Scientist: The target is an SGNH/GDSL hydrolase family protein from Chloroflexota: MDKLAVLSVGDSTHLGFGKSRIYYAGMPSEKAFSIVQRKWEFPYQGFAWNLFYPKEQSKITIDGVNILVENVAPDEIRLRL

The starting antibody Fv, with heavy (HC) and light (LC) chains each numbered sequentially, is: VH: QVQLQESGPGLVKPSETLSLTCTVSGFSVSKSSWHWVRQAPGKGLEWLGVIARSGKTDYNTPFTSRLTISVDTSKNQFSLKLSSVTAADTAVYYCARDDDTSFDHWGQGTLVTVSS VL: EIVLTQSPDFQSVTPKEKVTITCRASQSIIIFLHWYQQKPDQSPKLLIKHVKTLESGIPSRFSGSGSGTDFTLTINSLEAEDAATYYCQQNLRLPATFGQGTKLEIK

Here is the predicted structure of the unmutated complex.
């Protein structure tokens, strides 16, 4: 049983202990969606990576975590972790 | 309900150390990152620094030699010490919680005046 | 350091009117832009996080938009209790920085 994450733009979910937090950043075009990976570990870790994926991509890997992309919409994304 | 409350002396002499404590209730101080922000009278907000869940700190550049932020988990508090103060350090000091997105809870603020 | 520049510094506004405040970042902050409201003699209050997500309890007349470097806070029918100073803030990179503030007063 995988974890379900339904993220509006700006919402986030944690990928697990010692892992990144990811945010839905919306769709920069009709053909792509954006996930921001952020690892908040001070003092050196205020950086974020803006990751772009084709809208049709159903599997992505972030910080070693495999993620199933079930649905992509401009204001919401549905993920299984 | 999460609440933050600043406490400490309201008057500090020049060259001495400003010392403030933020008491956290309704939430464990060990479970979040905690910030100090100040506001000089009539001015905008200035970020001072943060202490992360790991205990690591990062301070705004003008304060790196004078500022210490620390946590006391037994009292559920975090603290600010600012050494060698001048009149320019007169401000309202706020503590704030970082919920991993933004500063979602703030203390009421405490005015610290640096004067002889 | 990422500088946030708000516009205008001050605006006198009639109730029921639409108000727009802008915030410009000196480099891209993606979506890591937040808005705070500060009423006289009070601490700041989080209004909007990540550009457009309203914090719980914030009236729907408040909205946010933008991405990258250019961001806007909109109040879509100003009420008297909205007289305050508004700050944008970024936390993409440390040091966290605030805009200089926009003071709204009622005409």
């Amino acid at each position: 049983m995988d974890k379900l994450a339904v993220l509006s733009v700006g919402d986030s979910t944690h990928l697990g202990f010692g892992k990144s937090r990811i945010y839905y950043a919306g769709m920069p075009s009709e053909k792509a969606f954006s996930i921001v990976q952020r690892k908040w570990e001070f003092p050196y870790q205020g950086f974020a990576w803006n990751l772009f994926y084709p809208k049709e991509q159903s599997k992505i890997t972030i910080d070693g975590v495999n993620i199933l992309v079930e649905n992509v919409a401009p204001d919401e994304i549905r993920l299984r972790l | 309900q999460v609440q933050l409350q600043e406490s400490g002396p309201g008057l500090v002499k020049p060259s001495e150390t400003l010392s403030l404590t933020c008491t956290v209730s309704g939430f464990s101080v060990s479970k979040s990152s905690w910030h100090w922000v100040r506001q000089a009278p009539g001015k905008g907000l200035e970020w001072l620094g943060v202490i992360a869940r790991s205990g690591k700190t990062d301070y705004n550049t003008p304060f790196t030699s004078r500022l210490t932020i620390s946590v006391d988990t037994s009292k559920n508090q975090f603290s600010l010490k600012l050494s060698s103060v001048t009149a320019a350090d007169t401000a309202v000091y706020y503590c704030a919680r970082d919920d991993d997105t933004s500063f979602d809870h703030w203390g009421q603020g405490t005015l610290v005046t640096v004067s002889s | 350091e990422i500088v946030l520049t708000q516009s205008p510094d001050f605006q006198s506004v009639t109730p029921k009117e639409k108000v727009t405040i802008t915030c410009r970042a000196s480099q891209s902050i993606i979506i890591f832009l937040h808005w705070y409201q500060q009423k006289p003699d009070q601490s700041p209050k989080l209004l909007i996080k990540h550009v457009k997500t309203l914090e719980s309890g914030i009236p729907s007349r408040f909205s946010g938009s933008g991405s990258g470097t250019d961001f806007t806070l909109t109040i879509n029918s100003l009420e008297a209790e909205d007289a305050a100073t508004y700050y944008c803030q970024q936390n993409l990179r440390l040091p966290a920085t605030f805009g200089q503030g926009t003071k709204l007063e009622i005409k």

Colleague: All structures and binding effects here are computed, and would need confirming by experiment.

Scientist: Do LC I31→L and T53→V give better affinity than the starting design has?

Colleague: Yes, better predicted affinity, so this becomes the running best. In CDR-L1, leucine 31 keeps the contact with target A25 and also reaches Y23. In CDR-L2, valine 53 trades a hydrogen bond to the target's V9 backbone for packing against G10 and D11. A closer nonpolar fit may explain the gain.

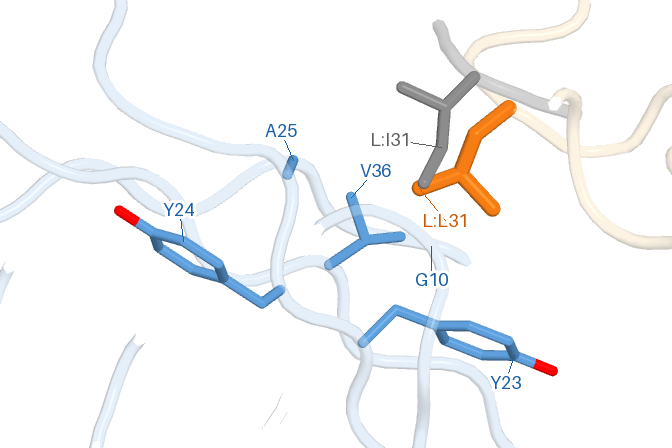
LC I31→L near target Y23, A25 and V36, with the old side chain gray, the new one orange and target residues blue. These views use one predicted model apiece and draw its polar contacts as dashes; some don't hold up in repeat predictions, and the text doesn't count them.

Scientist: What does HC K56→E do to binding?

Colleague: It enhances predicted binding and is kept. Either side chain lies against target F42 from CDR-H2, while HC A52 loses touch with target P43. The charge reversal may help, but the contacts don't show how.

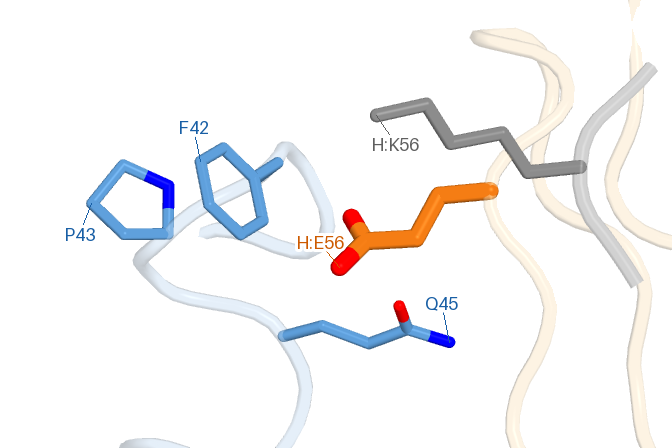
HC K56→E beside target F42, P43 and Q45.

Scientist: Would HC T101→G with LC K52→A, N91→Y and R93→Q bind better or worse than the running best?

Colleague: Better, as modelled, and all four carry forward. In CDR-L3, tyrosine 91 loses asparagine's side-chain hydrogen bond to target R38, keeps the backbone one, and sets its ring against W40. HC 101 leaves target R21 and just grazes W40, LC 52 nearly lets go of target V9, and LC 93 loses faint contacts with target R38 and G46.

The pose shifts, with new hydrogen bonds from HC D100 to target Y23 and W40, and from HC E56 to target Q45. Aromatic packing and a more flexible CDR-H3 could both contribute.

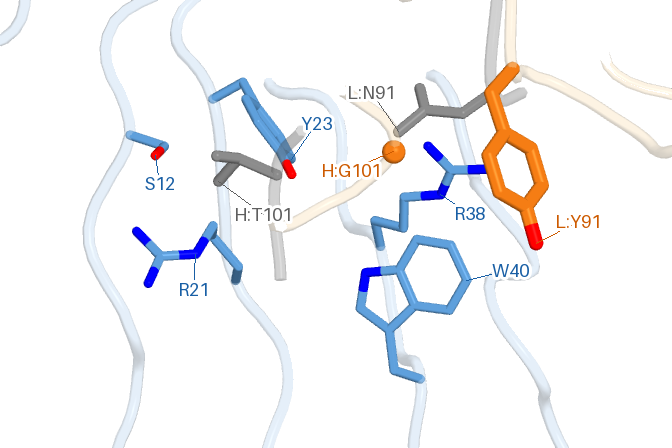
LC N91→Y and HC T101→G with target R21, Y23, R38 and W40.

Scientist: Which binds more tightly, the running best or a variant with HC S33→D, HC D58→S and LC I30→L?

Colleague: The variant is predicted to, and it takes over. LC 30 moves from target N50 to A48 and W49, plausibly better company for a hydrophobic side chain. HC 33 still has no stable contact, and HC 58 now brushes target F42. HC V50, A52 and E56 settle against that ring, although HC E56 loses its bond to target Q45. No single mutation can take the credit.

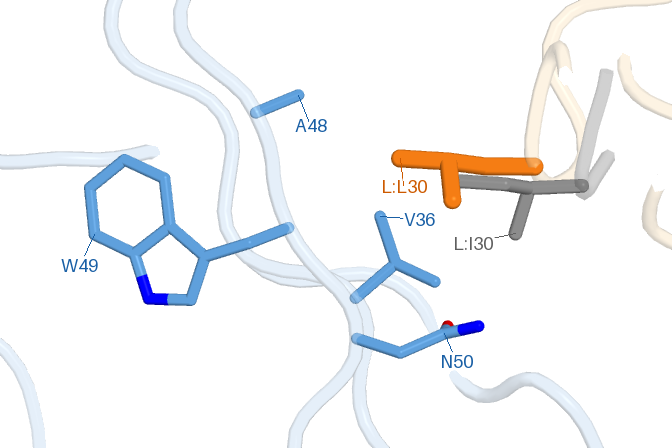
LC I30→L near target A48, W49 and N50.

Scientist: Do HC G101→L and LC L31→D reduce affinity?

Colleague: Yes, predicted affinity falls sharply, and no reliable pose emerges. LC L31 normally rests on target Y23, A25 and V36, where burying a carboxylate would probably be costly. Leucine might also crowd the spot where HC G101 skims target W40.

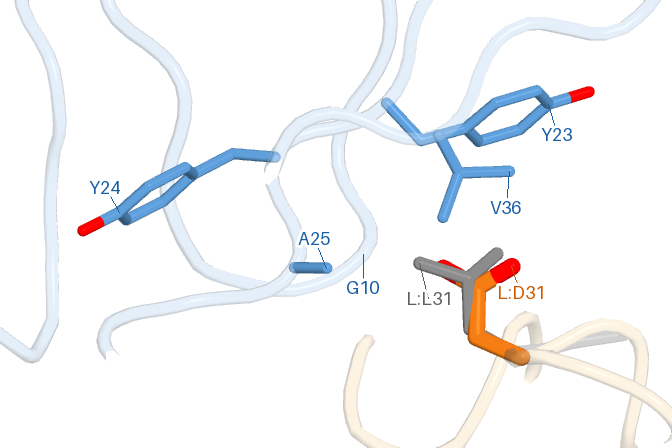
LC L31→D overlaid on the earlier pose, near target Y23, A25 and V36.

Scientist: What's the effect of HC D100→W on binding?

Colleague: Negative, in the prediction. This CDR-H3 aspartate hydrogen-bonds to target Y23 and W40, whereas tryptophan leans on R21, R38 and W40. HC D33 and D98 pick up contacts with target W40, but these and the added bulk apparently cannot replace the aspartate's bonds.

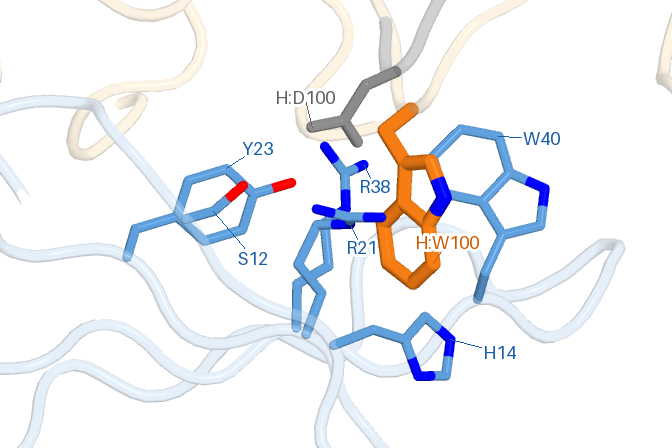
HC D100→W among target R21, Y23, R38 and W40.

Scientist: Do HC S58→A and D99→Y, with LC L30→I and Y91→N, improve on the running best's affinity?

Colleague: No, its computed affinity is far poorer. Both LC mutations restore starting residues: position 30 retreats from target A48 and W49 to N50, and position 91 loses target W40 and Q45, keeping its backbone bond to R38. Neither mutated HC residue holds a contact. The pose shifts and CDR-H2 releases target F42, so the damage seems widely spread.

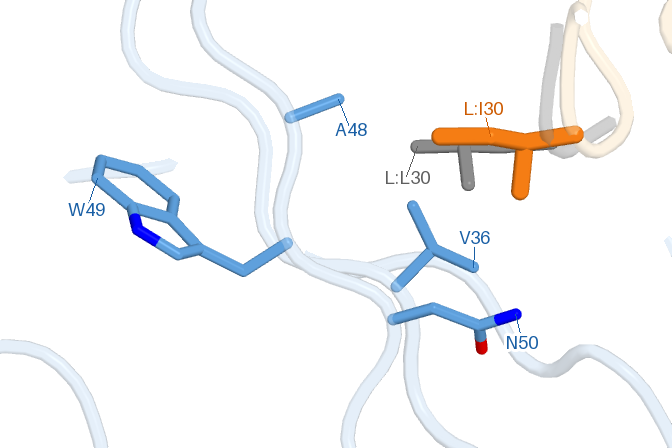
LC L30→I near target A48, W49 and N50.

Scientist: What do HC A52→L, LC L30→M and LC V53→K do to binding?

Colleague: They are expected to impair it. Methionine keeps target A48 and W49 and adds N50, while lysine gives up target G10 but forms a salt bridge with D11. HC 52, however, leaves target F42 for a glancing touch on Q45, and HC V50, HC E56 and LC L94 lose that ring too. Leucine may be too large there, outweighing any gains.

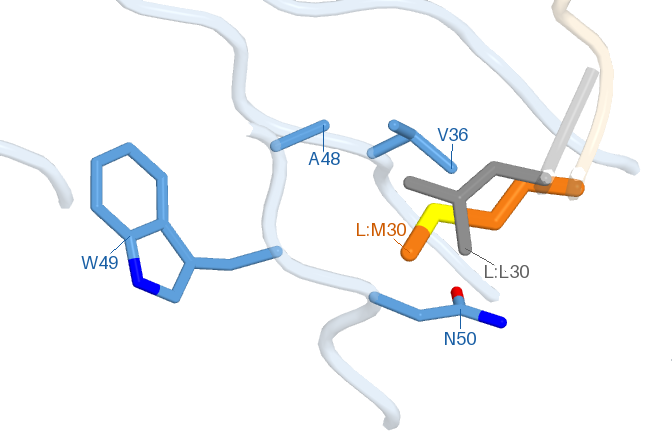
LC L30→M with target V36, A48, W49 and N50.

Scientist: Would LC F32→Q bind better or worse than the running best?

Colleague: Far worse, by prediction. This CDR-L1 phenylalanine nestles among target Y23, V36, R38 and A48, and with glutamine the binder cannot be placed with confidence. As the only mutation, it suggests that a flexible amide is a poor substitute for a broad hydrophobic ring here.

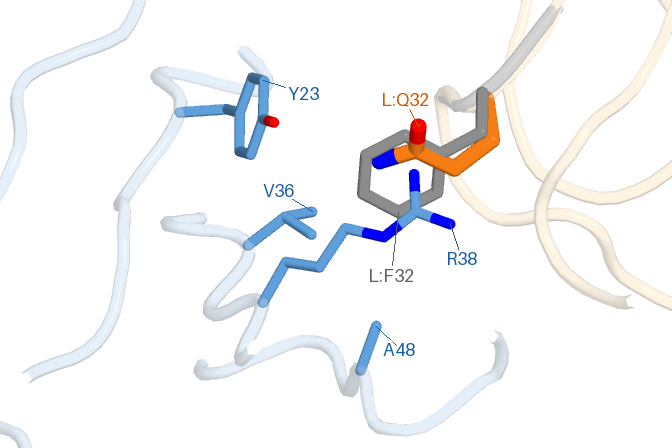
LC F32→Q overlaid on the earlier pose, among target Y23, V36, R38 and A48.

Scientist: Compare LC L30→N plus L92→H with the running best. Which binds more tightly?

Colleague: The running best, by a wide computed margin. There, LC L30 covers target A48 and W49, and the LC L92 backbone bonds to target R38. The variant's pose is uncertain, but more polar side chains could weaken that packing or disturb the backbone's position.

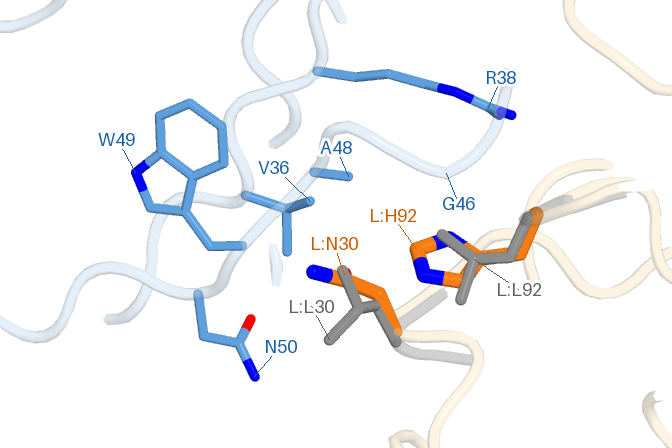
LC L92→H and L30→N overlaid on the earlier pose, near target R38, A48 and W49.

Scientist: Does HC E56→D with LC Y91→H and L92→V reduce affinity?

Colleague: Yes, a large drop is predicted. HC 56 still meets target F42. Histidine preserves the bonds to target R38 and Q45 but misses W40, and valine loses LC 92's backbone bond to target R38. HC D100 also loses its bond to target W40. The smaller ring and the beta-branched valine may both fit CDR-L3 less well.

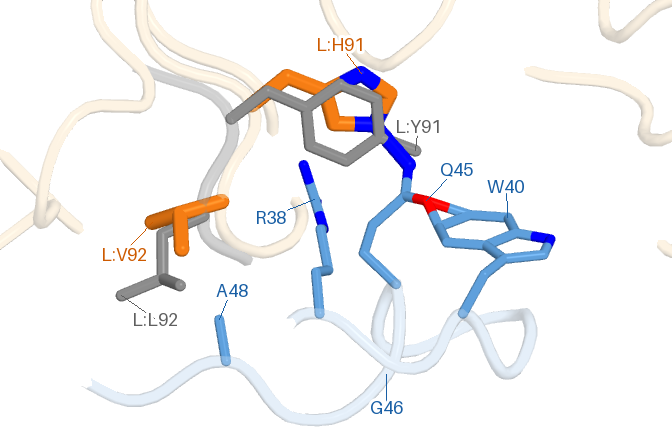
LC Y91→H and L92→V beside target R38, W40 and Q45.

Scientist: What's the effect of LC F32→D, L92→F and Q93→M?

Colleague: Strongly negative for modelled binding, with no dependable pose. Aspartate puts a charge where the ring meets target Y23, V36, R38 and A48, and losing that ring is a likely cause, given the glutamine result. LC 92's bond to target R38 and LC 93's light touch on target Q45 could also be affected.

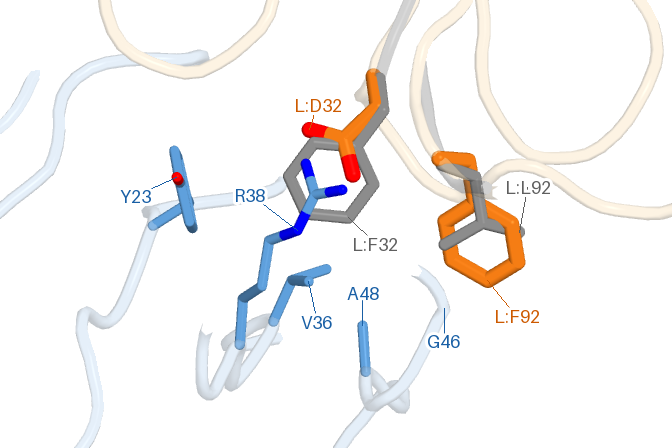
LC F32→D and L92→F overlaid on the earlier pose, near target Y23, V36, R38 and A48.

Scientist: Does LC V53→T give better affinity than the running best has?

Colleague: No, poorer predicted affinity. Threonine hydrogen-bonds to target D11 but loses valine's packing on G10 and D11. The two are similar in shape, so the new bond perhaps fails to repay the cost of taking a hydroxyl out of water.

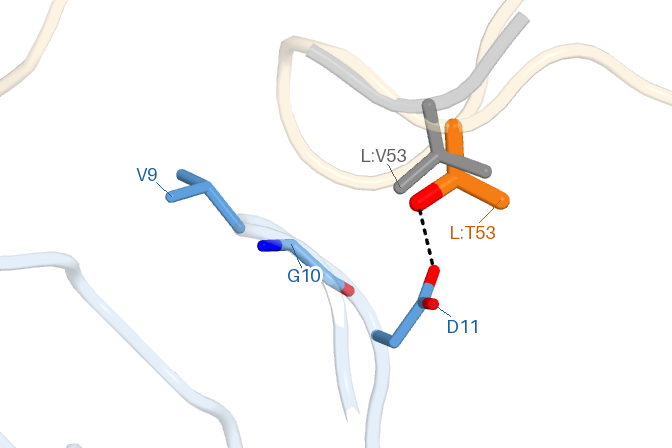
LC V53→T beside target V9, G10 and D11.

Scientist: Explain what LC L31→G does to binding.

Colleague: It severely impairs predicted binding and leaves the pose unresolved. Glycine removes the side chain spanning target Y23, A25 and V36, and may loosen CDR-L1 as well. Filling this patch appears to matter.

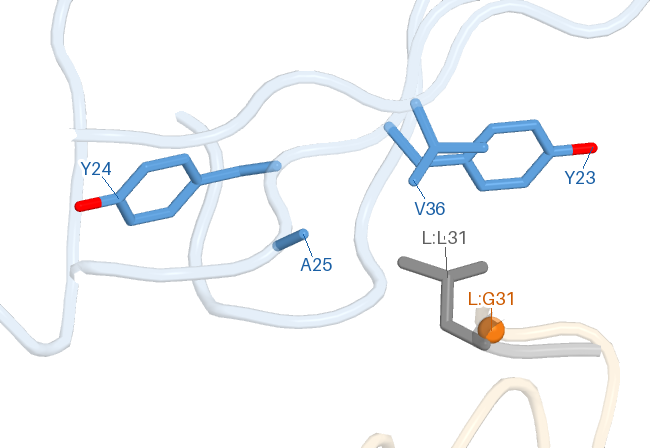
LC L31→G overlaid on the earlier pose, near target Y23, A25 and V36.

Scientist: Would HC G101→A with LC Y91→T bind better or worse?

Colleague: Worse, as computed. Threonine holds none of tyrosine's contacts with target R38, W40 and Q45, and HC 101 grazes target R38 instead of W40. HC D100 gains a salt bridge to target R38 but loses its bond to W40. LC L92 loses its backbone bond to target R38, and LC L94 slips from target F42 to P43. The tyrosine may help seat its neighbours, though alanine could share the blame.

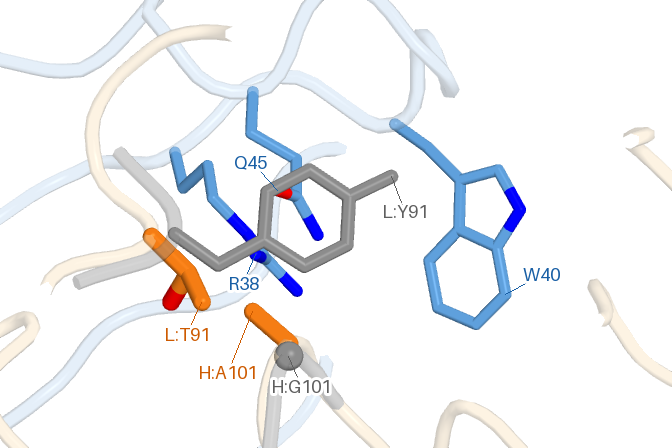
LC Y91→T and HC G101→A with target R38, W40 and Q45.

Scientist: Which binds more tightly, HC A52→G or the running best?

Colleague: Neither; they look equivalent in the prediction, so alanine stays. Glycine hardly reaches target F42, and LC L94 loses that ring too. Those particular contacts seem dispensable.

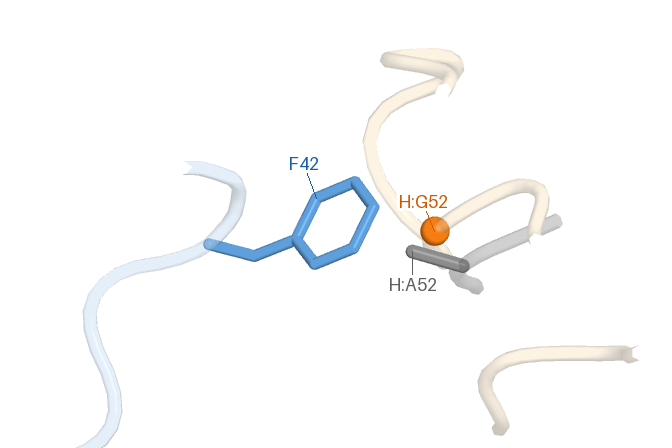
HC A52→G beside target F42.

Scientist: Do LC L31→Y and Q93→L reduce affinity?

Colleague: Yes, expected affinity is much lower, and there is no trustworthy pose. Tyrosine may be too bulky for leucine's place against target Y23, A25 and V36. LC Q93 only brushes target Q45, but its replacement cannot be ruled out as a cause.

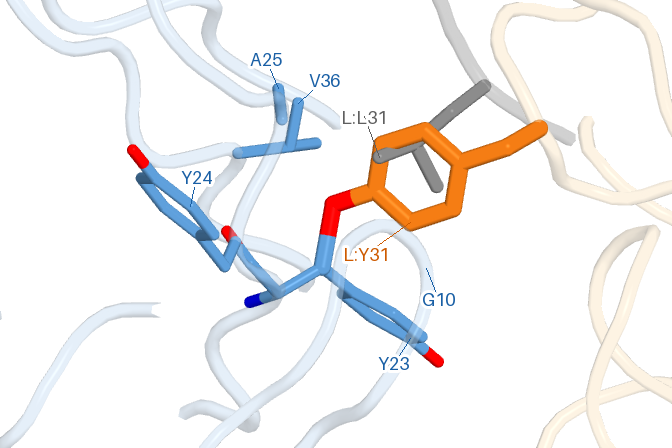
LC L31→Y near target Y23, A25 and V36.

Scientist: What's the effect of LC L30→N, F32→E and Y91→Q on binding?

Colleague: Strongly negative, as predicted, with no convincing placement of the binder. Polar side chains replace the leucine on target A48 and W49, the phenylalanine among target Y23, V36, R38 and A48, and the tyrosine on target W40. That probably strips away too much hydrophobic surface.

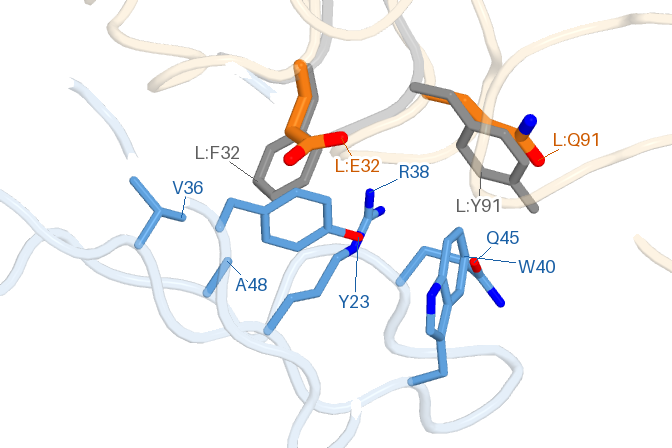
LC F32→E and Y91→Q overlaid on the earlier pose, near target Y23, V36, R38 and W40.

Scientist: Which design is best overall?

Colleague: The one combining HC S33→D, K56→E, D58→S and T101→G with LC I30→L, I31→L, K52→A, T53→V, N91→Y and R93→Q. It is predicted to bind far better than the start, with a confidently modelled interface: VH: QVQLQESGPGLVKPSETLSLTCTVSGFSVSKSDWHWVRQAPGKGLEWLGVIARSGETSYNTPFTSRLTISVDTSKNQFSLKLSSVTAADTAVYYCARDDDGSFDHWGQGTLVTVSS VL: EIVLTQSPDFQSVTPKEKVTITCRASQSILLFLHWYQQKPDQSPKLLIKHVAVLESGIPSRFSGSGSGTDFTLTINSLEAEDAATYYCQQYLQLPATFGQGTKLEIK

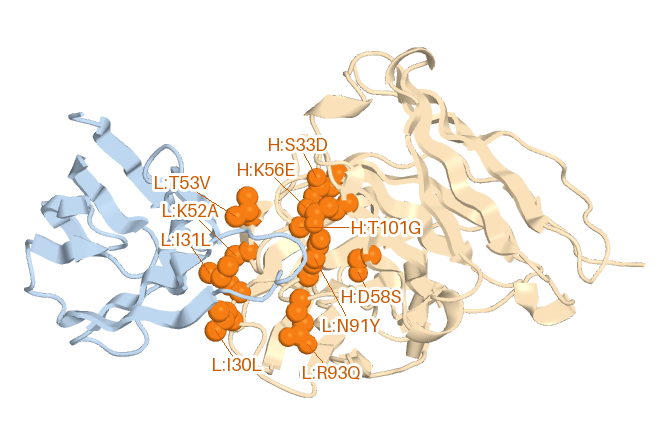
The final complex, with the target pale blue, the binder pale orange and side chains that differ from the start as orange spheres.

Scientist: So what does this target want from a binder?

Colleague: The predictions favor hydrophobic cover on its strands: LC L31 and F32 around target Y23 and V36, and LC L30 on target A48 and W49. Single mutations support LC L31 and F32, along with nonpolar LC V53 beside target G10 and D11, and HC D100 as a hydrogen-bond partner for target Y23 and W40.

Combined mutations point less directly to tyrosine at LC 91 against target W40 and Q45, and leucine at LC 92, with both backbones bonding to target R38. They also suggest keeping HC 101 small. At HC 52, alanine or glycine serves beside target F42, which HC V50, HC E56 and LC L94 also contact.

The predictions argue against polar or charged replacements at LC 30 to 32, removing the side chain at LC 31, and tryptophan at HC 100. Extra bulk at LC 31 or HC 52 is suspect too. A new hydrogen bond or salt bridge does not appear to be enough when well-fitted packing is lost along the way.